# Fitting a minibinder to the helical face of a bacterial four-helix bundle protein

The site on this bacterial four-helix bundle protein poses a mixed chemical problem. Its helices expose hydrophobic patches and very small side chains, bordered by hydroxyl groups and charges. A binder has to cover the nonpolar surface without stranding the polar groups, which give up water as they are buried.

Target sequence: MPPYDITERTFEFAVQIVDLCVRRGERPGAPRRISDQLLKAGTSIGANVEEGQAGQSRADFISKNAIALKEARETAYWLRLLKRTLLVGSSEVETLLAEAEELKRILGAIVCRAKENA

Starting binder, a 65-residue minibinder: MMSKKSLYKFLKRLAKRKGISPEEFEKLFKEVLKKYPKSGGSKNSPPTWSDAFIEFIKLLLKRLR

This is the structural model for those sequences.
Amino acid sequence: MPPYDITERTFEFAVQIVDLCVRRGERPGAPRRISDQLLKAGTSIGANVEEGQAGQSRADFISKNAIALKEARETAYWLRLLKRTLLVGSSEVETLLAEAEELKRILGAIVCRAKENA
Amino acid sequence: MMSKKSLYKFLKRLAKRKGISPEEFEKLFKEVLKKYPKSGGSKNSPPTWSDAFIEFIKLLLKRLR
Repeated sequence: MPPYDITERTFEFAVQIVDLCVRRGERPGAPRRISDQLLKAGTSIGANVEEGQAGQSRADFISKNAIALKEARETAYWLRLLKRTLLVGSSEVETLLAEAEELKRILGAIVCRAKENA
Repeated sequence: MMSKKSLYKFLKRLAKRKGISPEEFEKLFKEVLKKYPKSGGSKNSPPTWSDAFIEFIKLLLKRLR
């Protein structure tokens, strides 16, 4: 069951992204490049959410969560690419993709509501 | 741009979750800081803490493999 708190949820997602990248290993070329991009984008979501929570202003909160949203979109893109490659067919990738899509929706709502209340 | 404090907190928590000892975490984090010195010396091209974050994640992955 995913955590209720977006900070905890995005941290758990980051852990899962690391786990995926460890298990996959790396082959030179496109597989490695995709894995590196996925690692970067997927772990950055939670890092930016945490930074937004530590901020002291609404503007900083909006900025950091907007960056997290951008990273969630990029993560979903790389996961979709992994899903479509002949070298990858994994329920783990499908599960993480579904979570990335949900994180996009949640972070979008957070940013939208924060901008409305500003 | 992430603060050093927030970056340290997130990476420490991530490293702990992956079974990295506090001693090994500090070693890895110091390795990253050598490449990405504090931006207070910003005369030429200090790296962002985002760059340091990504470098640490890559080192962590290498350590876990």

The binder's first helix lies across target F11, V15 and A47, and its third runs from target T43 toward V22. All structures and binding effects described here are inferred by computation, and none has been measured. Each mutant is built from, and compared with, the best design so far, called the incumbent. Replacements always refer to the binder.

## L14G/R17A/F53W

This mutant is far inferior by the score. In the incumbent, L14 and R17 cover target F11 and V15, R17 pairs with target E12, and F53 rests on target T43, S44 and A47. The mutant has no reliably predicted binding mode. Stripping side chains from the first helix or adding bulk to the third could each be responsible.

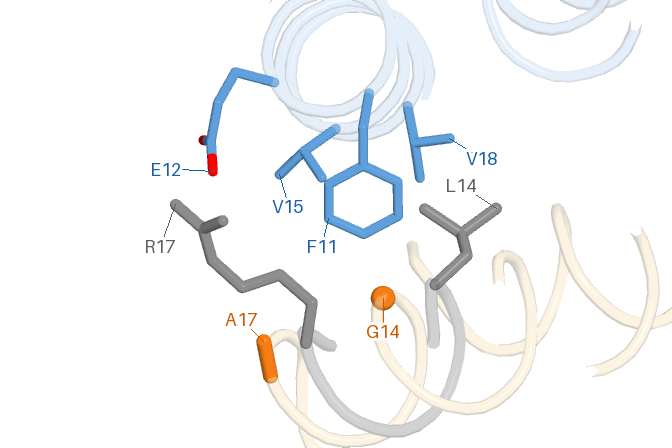
L14G/R17A laid onto the incumbent's pose near target F11, E12, V15 and V18, with old side chains gray, new ones orange and target residues blue. In every panel, a dashed line is a polar contact in that particular model; the text counts only contacts that most of the models share.

## R13M

Predicted binding is much weaker. Binder R13 forms a salt bridge with target E8 and leans against target F11, whereas with methionine the complex cannot be modelled with confidence. Methionine keeps a long, flexible chain, so the missing charged tip is the likely cause.

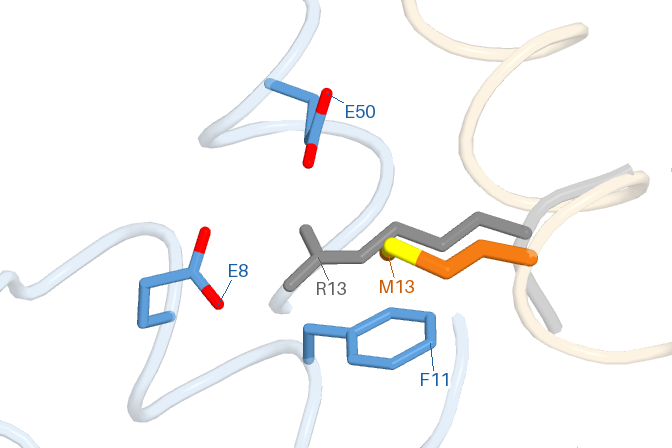
R13M laid onto the incumbent's pose, with target E8, F11 and E50.

## K9F

The replacement is predicted to be tolerated, without gain, and is not kept. Binder K9 only grazes target E50, and the phenylalanine finds no lasting partner. A hydrophobic ring has little to offer where there is no surface to cover.

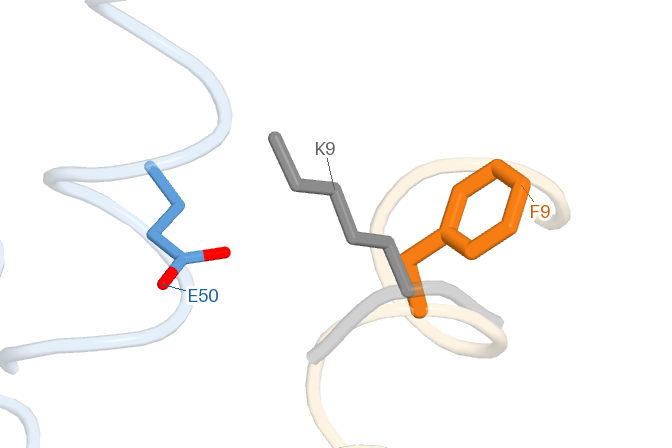
K9F beside target E50.

## F10Y

Computed binding goes down. Both rings sit against target F11, G46, A47 and E50, so the contacts do not explain the loss. Glycine and alanine let a ring approach the target backbone closely, and the added hydroxyl may be hard to accommodate there.

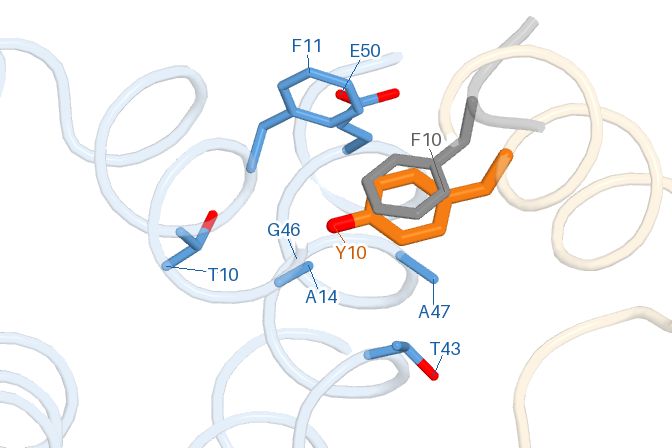
F10Y with target residues including F11, G46, A47 and E50.

## F53Y

The score is essentially unchanged, and the incumbent stays. Binder F53 spans target T43, S44 and A47, while tyrosine concentrates on T43, hydrogen bonding to it and to its backbone. Elsewhere, binder K58 gains a salt bridge with target D36 but also nears the like-charged target R32. The gains and losses may simply cancel.

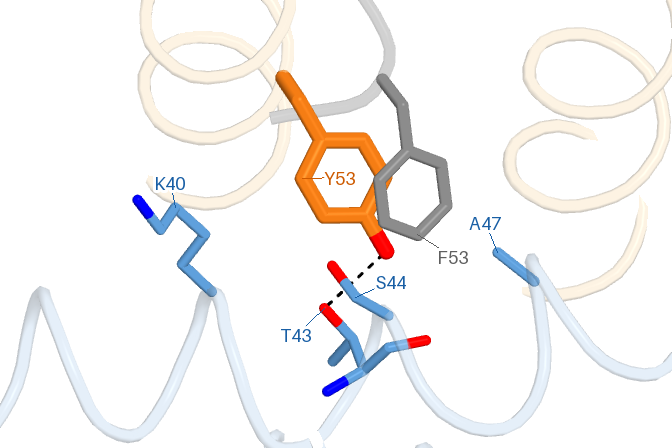
F53Y with target K40, T43, S44 and A47.

## K18A

This replacement is predicted to be damaging. Binder K18 forms a salt bridge with target D19, and the alanine mutant has no dependable modelled pose. Alanine removes both charge and reach, so this mutant alone cannot say which matters.

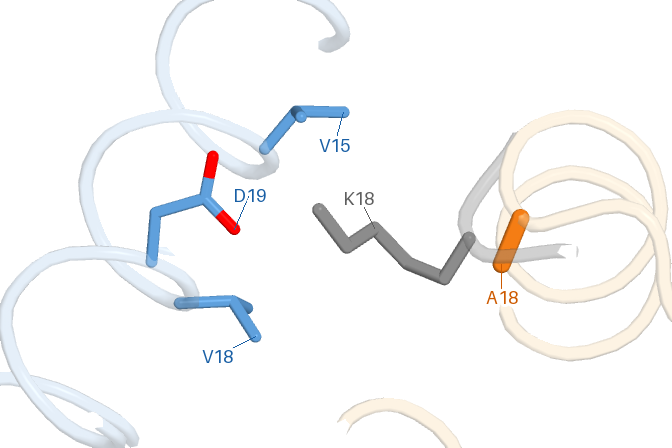
K18A with target V15, V18 and D19.

## I57M

Computed binding goes up, and this mutant becomes the incumbent. Isoleucine touches target L39, while methionine reaches target T43 as well. Its longer, unbranched chain probably follows the surface more closely. Binder R65 also gains a hydrogen bond to the backbone of target V22, while binder S6 loses one to target E51.

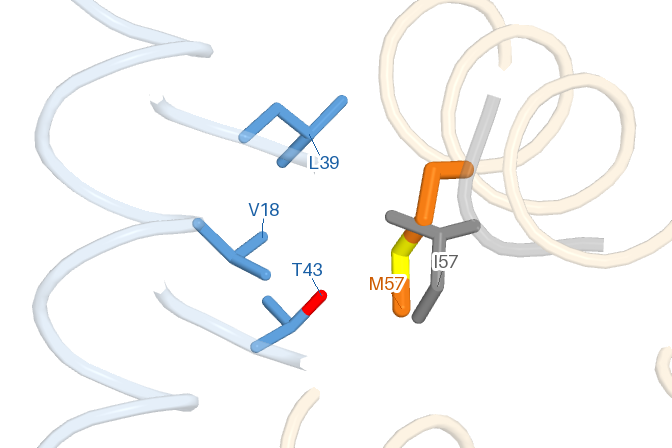
I57M with target V18, L39 and T43.

## K18F

Predicted binding holds level, so the incumbent keeps its lysine. The salt bridge to target D19 gives way to ring packing on target V15 and V18. Taken with K18A, this suggests that the position needs a side chain large enough to engage the target, through either charge or hydrophobic contact.

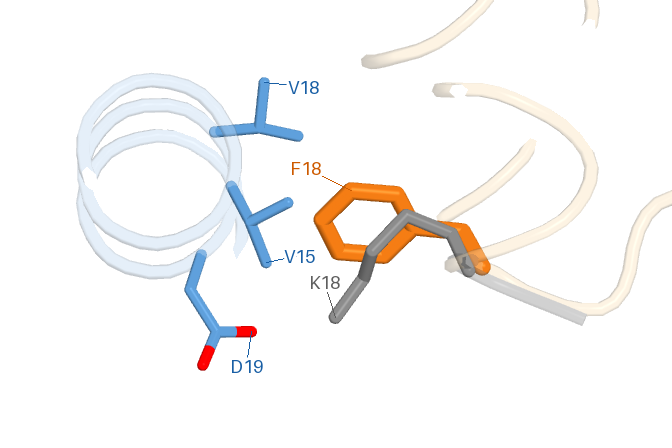
K18F with target V15, V18 and D19.

## F10L

The mutant is markedly inferior by the score. Binder F10 covers target F11, T43, G46 and A47, but leucine retains only F11 and A47. Binder L14, L61 and L64 lose packing too. With tyrosine also disfavored, the inference is that this hollow suits a flat, wholly nonpolar ring.

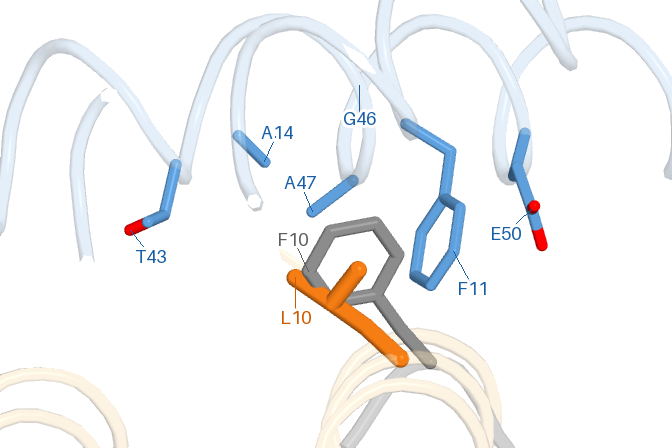
F10L with target residues including F11, T43, G46 and A47.

## L14F/R17Q/K58H

Computed binding drops steeply. Phenylalanine at 14 keeps target V15 and V18 but loses leucine's contact with target F11. Glutamine at 17 gives up the salt bridge to target E12 and merely brushes the surface. Histidine at 58 trades a salt bridge with target D36 for contact with target V22. The binder shifts, pulling its F10 off target G46 and A47, and no single replacement can be blamed.

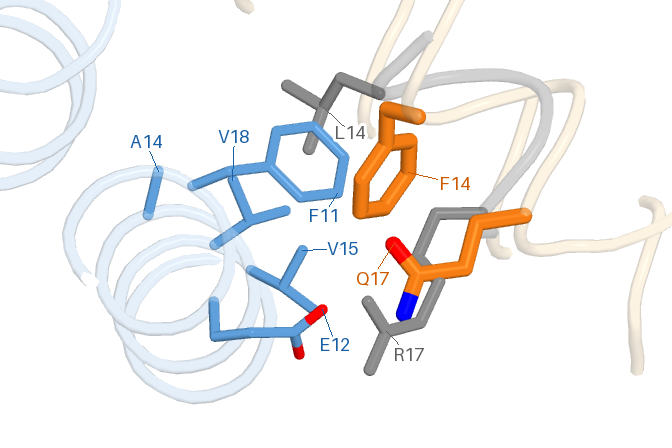
L14F/R17Q with target F11, E12, A14, V15 and V18.

## F53H

This replacement is predicted to be advantageous and joins I57M in the incumbent. Histidine keeps phenylalanine's packing on target T43 and adds a hydrogen bond to it, although binder L61 slips off target L39. Tyrosine also bonded to T43 without benefit, albeit in an earlier design, so the smaller size of this polar ring may matter too.

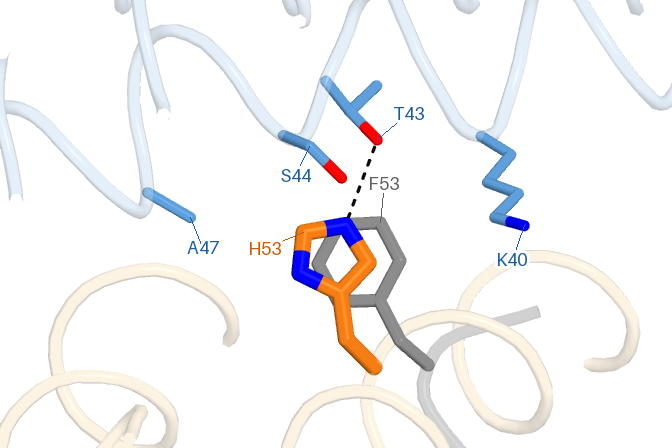
F53H with target K40, T43, S44 and A47.

## R65P

Predicted binding is weaker. The binder's terminal arginine hydrogen bonds to the backbone of target C21 and lies against target G25, while proline makes only glancing contact with target V22. Proline is short and rigid, which may prevent the chain's end from settling onto the target.

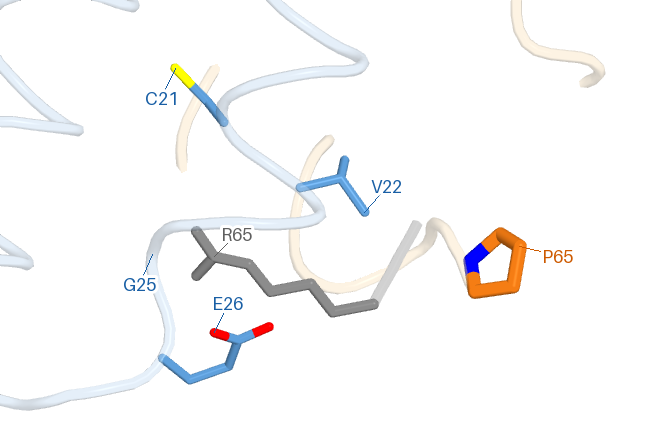
R65P with target C21, V22, G25 and E26.

## L61F

The change is predicted to be severely damaging. Binder L61 sits on target C21 and V22, and phenylalanine keeps both while extending to target G25. The contacts offer no explanation, though a bulky ring may fit this spot poorly. Touching more residues does not guarantee a better fit.

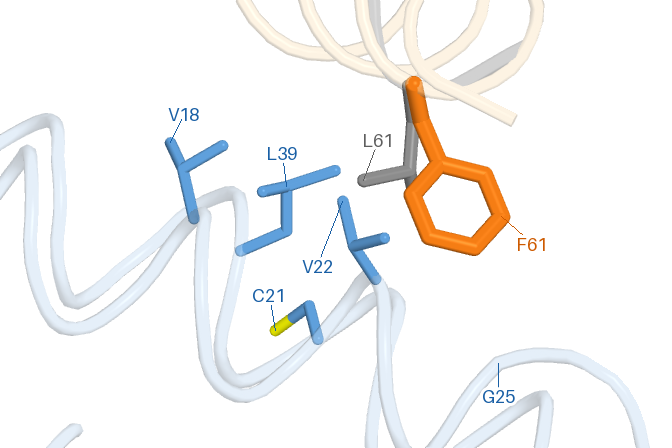
L61F with target V18, C21, V22, G25 and L39.

## S6V/I54N/R65Q

This mutant is superior by the score, and all three replacements carry forward. Valine at 6 exchanges serine's hydrogen bond to target E51 for packing on target E50 and E51, whose carbon stems can suit a small hydrophobe. Asparagine at 54 stays against target K40. Glutamine at 65 leaves target C21 and G25 for V22. Meanwhile, binder H53 adds a hydrogen bond to target S44, and binder M57 and L61 regain target T43 and L39, respectively. The third helix may be better seated, but the credit belongs to the set.

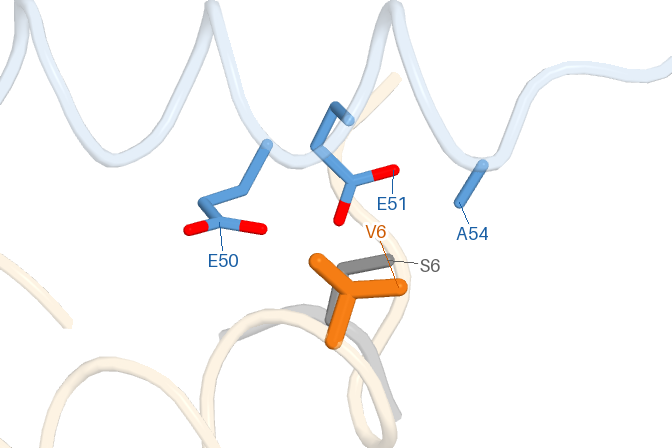
S6V with target E50, E51 and A54.

## K18F in the updated incumbent

Computed binding again scarcely moves, and lysine stays. Binder K18 now touches target V18 while pairing with target D19. The ring lies across target V15, V18 and D19, and binder L14 loses its contact with target V18. The added packing appears only to repay what is given up.

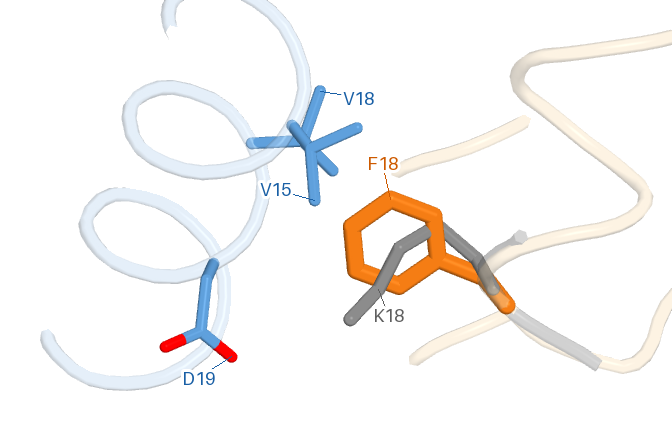
K18F in the updated design, with target V15, V18 and D19.

## M2L/L14I/K18F

By the score this combination ties with the incumbent, and it is not adopted. Leucine at 2 adds target N48 to methionine's contacts with target A47 and E51. Isoleucine at 14 keeps target F11 and A14 but loses target V15 and V18, which the ring at 18 now covers. The neighbors may be compensating for each other.

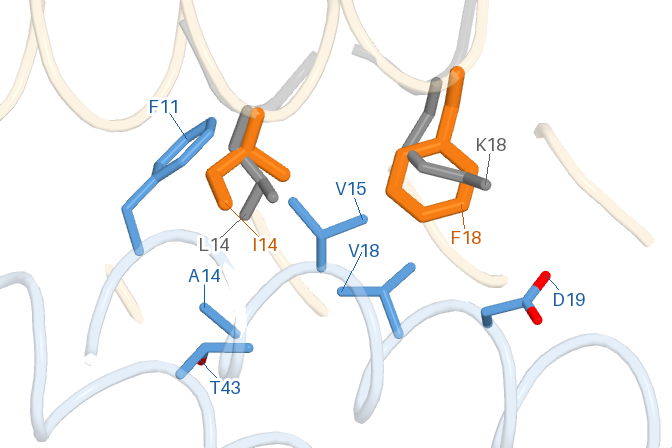
L14I/K18F with target residues including F11, A14, V15, V18 and D19.

## M2L/K5P/N54P

The mutant is inferior by the score. Leucine at 2 again adds target N48, position 5 stays clear of the target, and position 54 still meets target K40, so the contacts reveal no cause. Both prolines fall in helices, where their lack of a backbone NH could disturb the fold, though neither is tested alone.

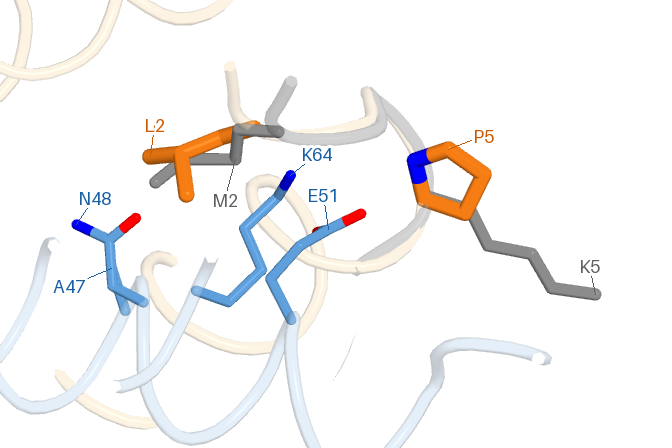
M2L/K5P with target A47, N48, E51 and K64.

## K9R

Predicted binding is about the same, and the incumbent stands. Neither lysine nor arginine holds a steady contact with the target, although binder M2 and S3 lose some of their grip. Like K9F, this points to a position that contributes little.

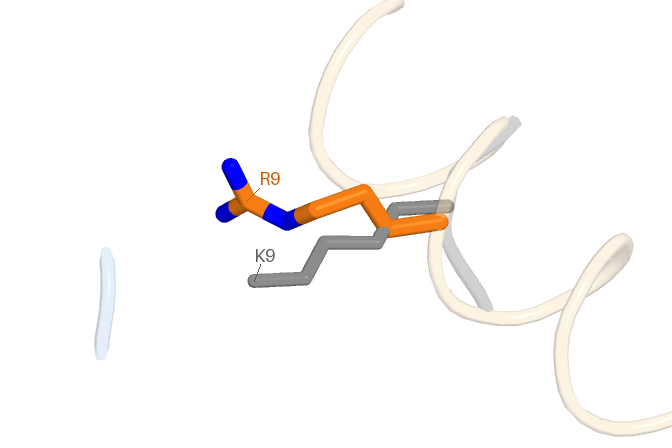
K9R, with no target residue near enough to be drawn.

## R17K/N54L/Q65R

Computed binding goes down sharply. Lysine at 17 still covers target F11 and V15 but loses the salt bridge to target E12, despite retaining a positive charge. Leucine at 54 stays on target K40, and arginine at 65 returns to target C21 and G25. Binder H53 loses its hydrogen bond to target S44. The lost polar contacts are plausible causes, but the replacements cannot be judged separately.

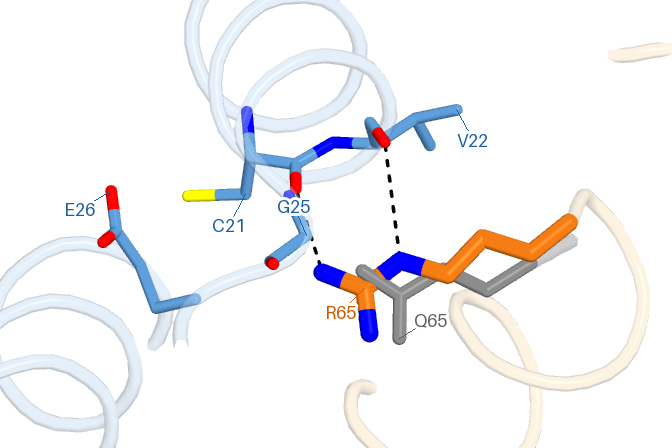
Q65R with target C21, V22, G25 and E26.

## The resulting design

The best design overall carries S6V/F53H/I54N/I57M/R65Q. It is far superior to the starting binder by the score, and its interface is predicted with confidence.

Final sequence: MMSKKVLYKFLKRLAKRKGISPEEFEKLFKEVLKKYPKSGGSKNSPPTWSDAHNEFMKLLLKRLQ

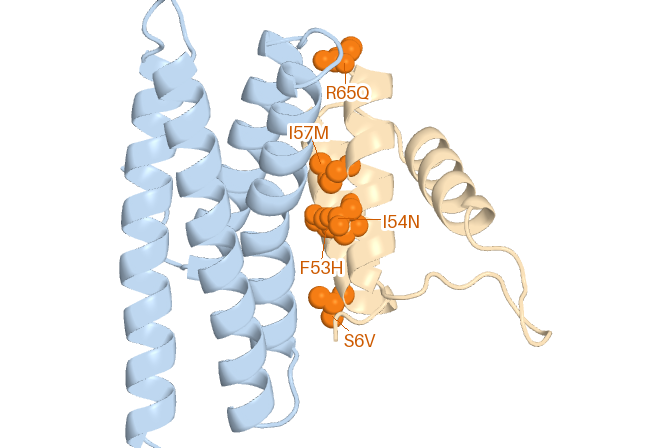
The whole final complex, with the target pale blue, the binder pale orange and the side chains that differ from the start as orange spheres.

## What this target wants from a binder

On the binder's first helix, the predictions favor phenylalanine at 10, over target G46 and A47, and arginine at 13, pairing with target E8. They also favor an aliphatic residue at 14 and arginine at 17, covering target F11 and reaching target E12, though that evidence comes from combined replacements. Position 18 accepts lysine or phenylalanine, and position 9 is permissive.

On the third helix, they favor histidine at 53 for the hydroxyls of target T43 and S44, flexible methionine at 57 over target L39, and leucine at 61 against target C21 and V22. Valine at 6, asparagine at 54 and glutamine at 65 are supported as a group.

The predictions argue against leucine or tyrosine at 10, neutral methionine at 13, alanine at 18, phenylalanine at 61 and proline at 65. More tentatively, they also discourage prolines within the helices.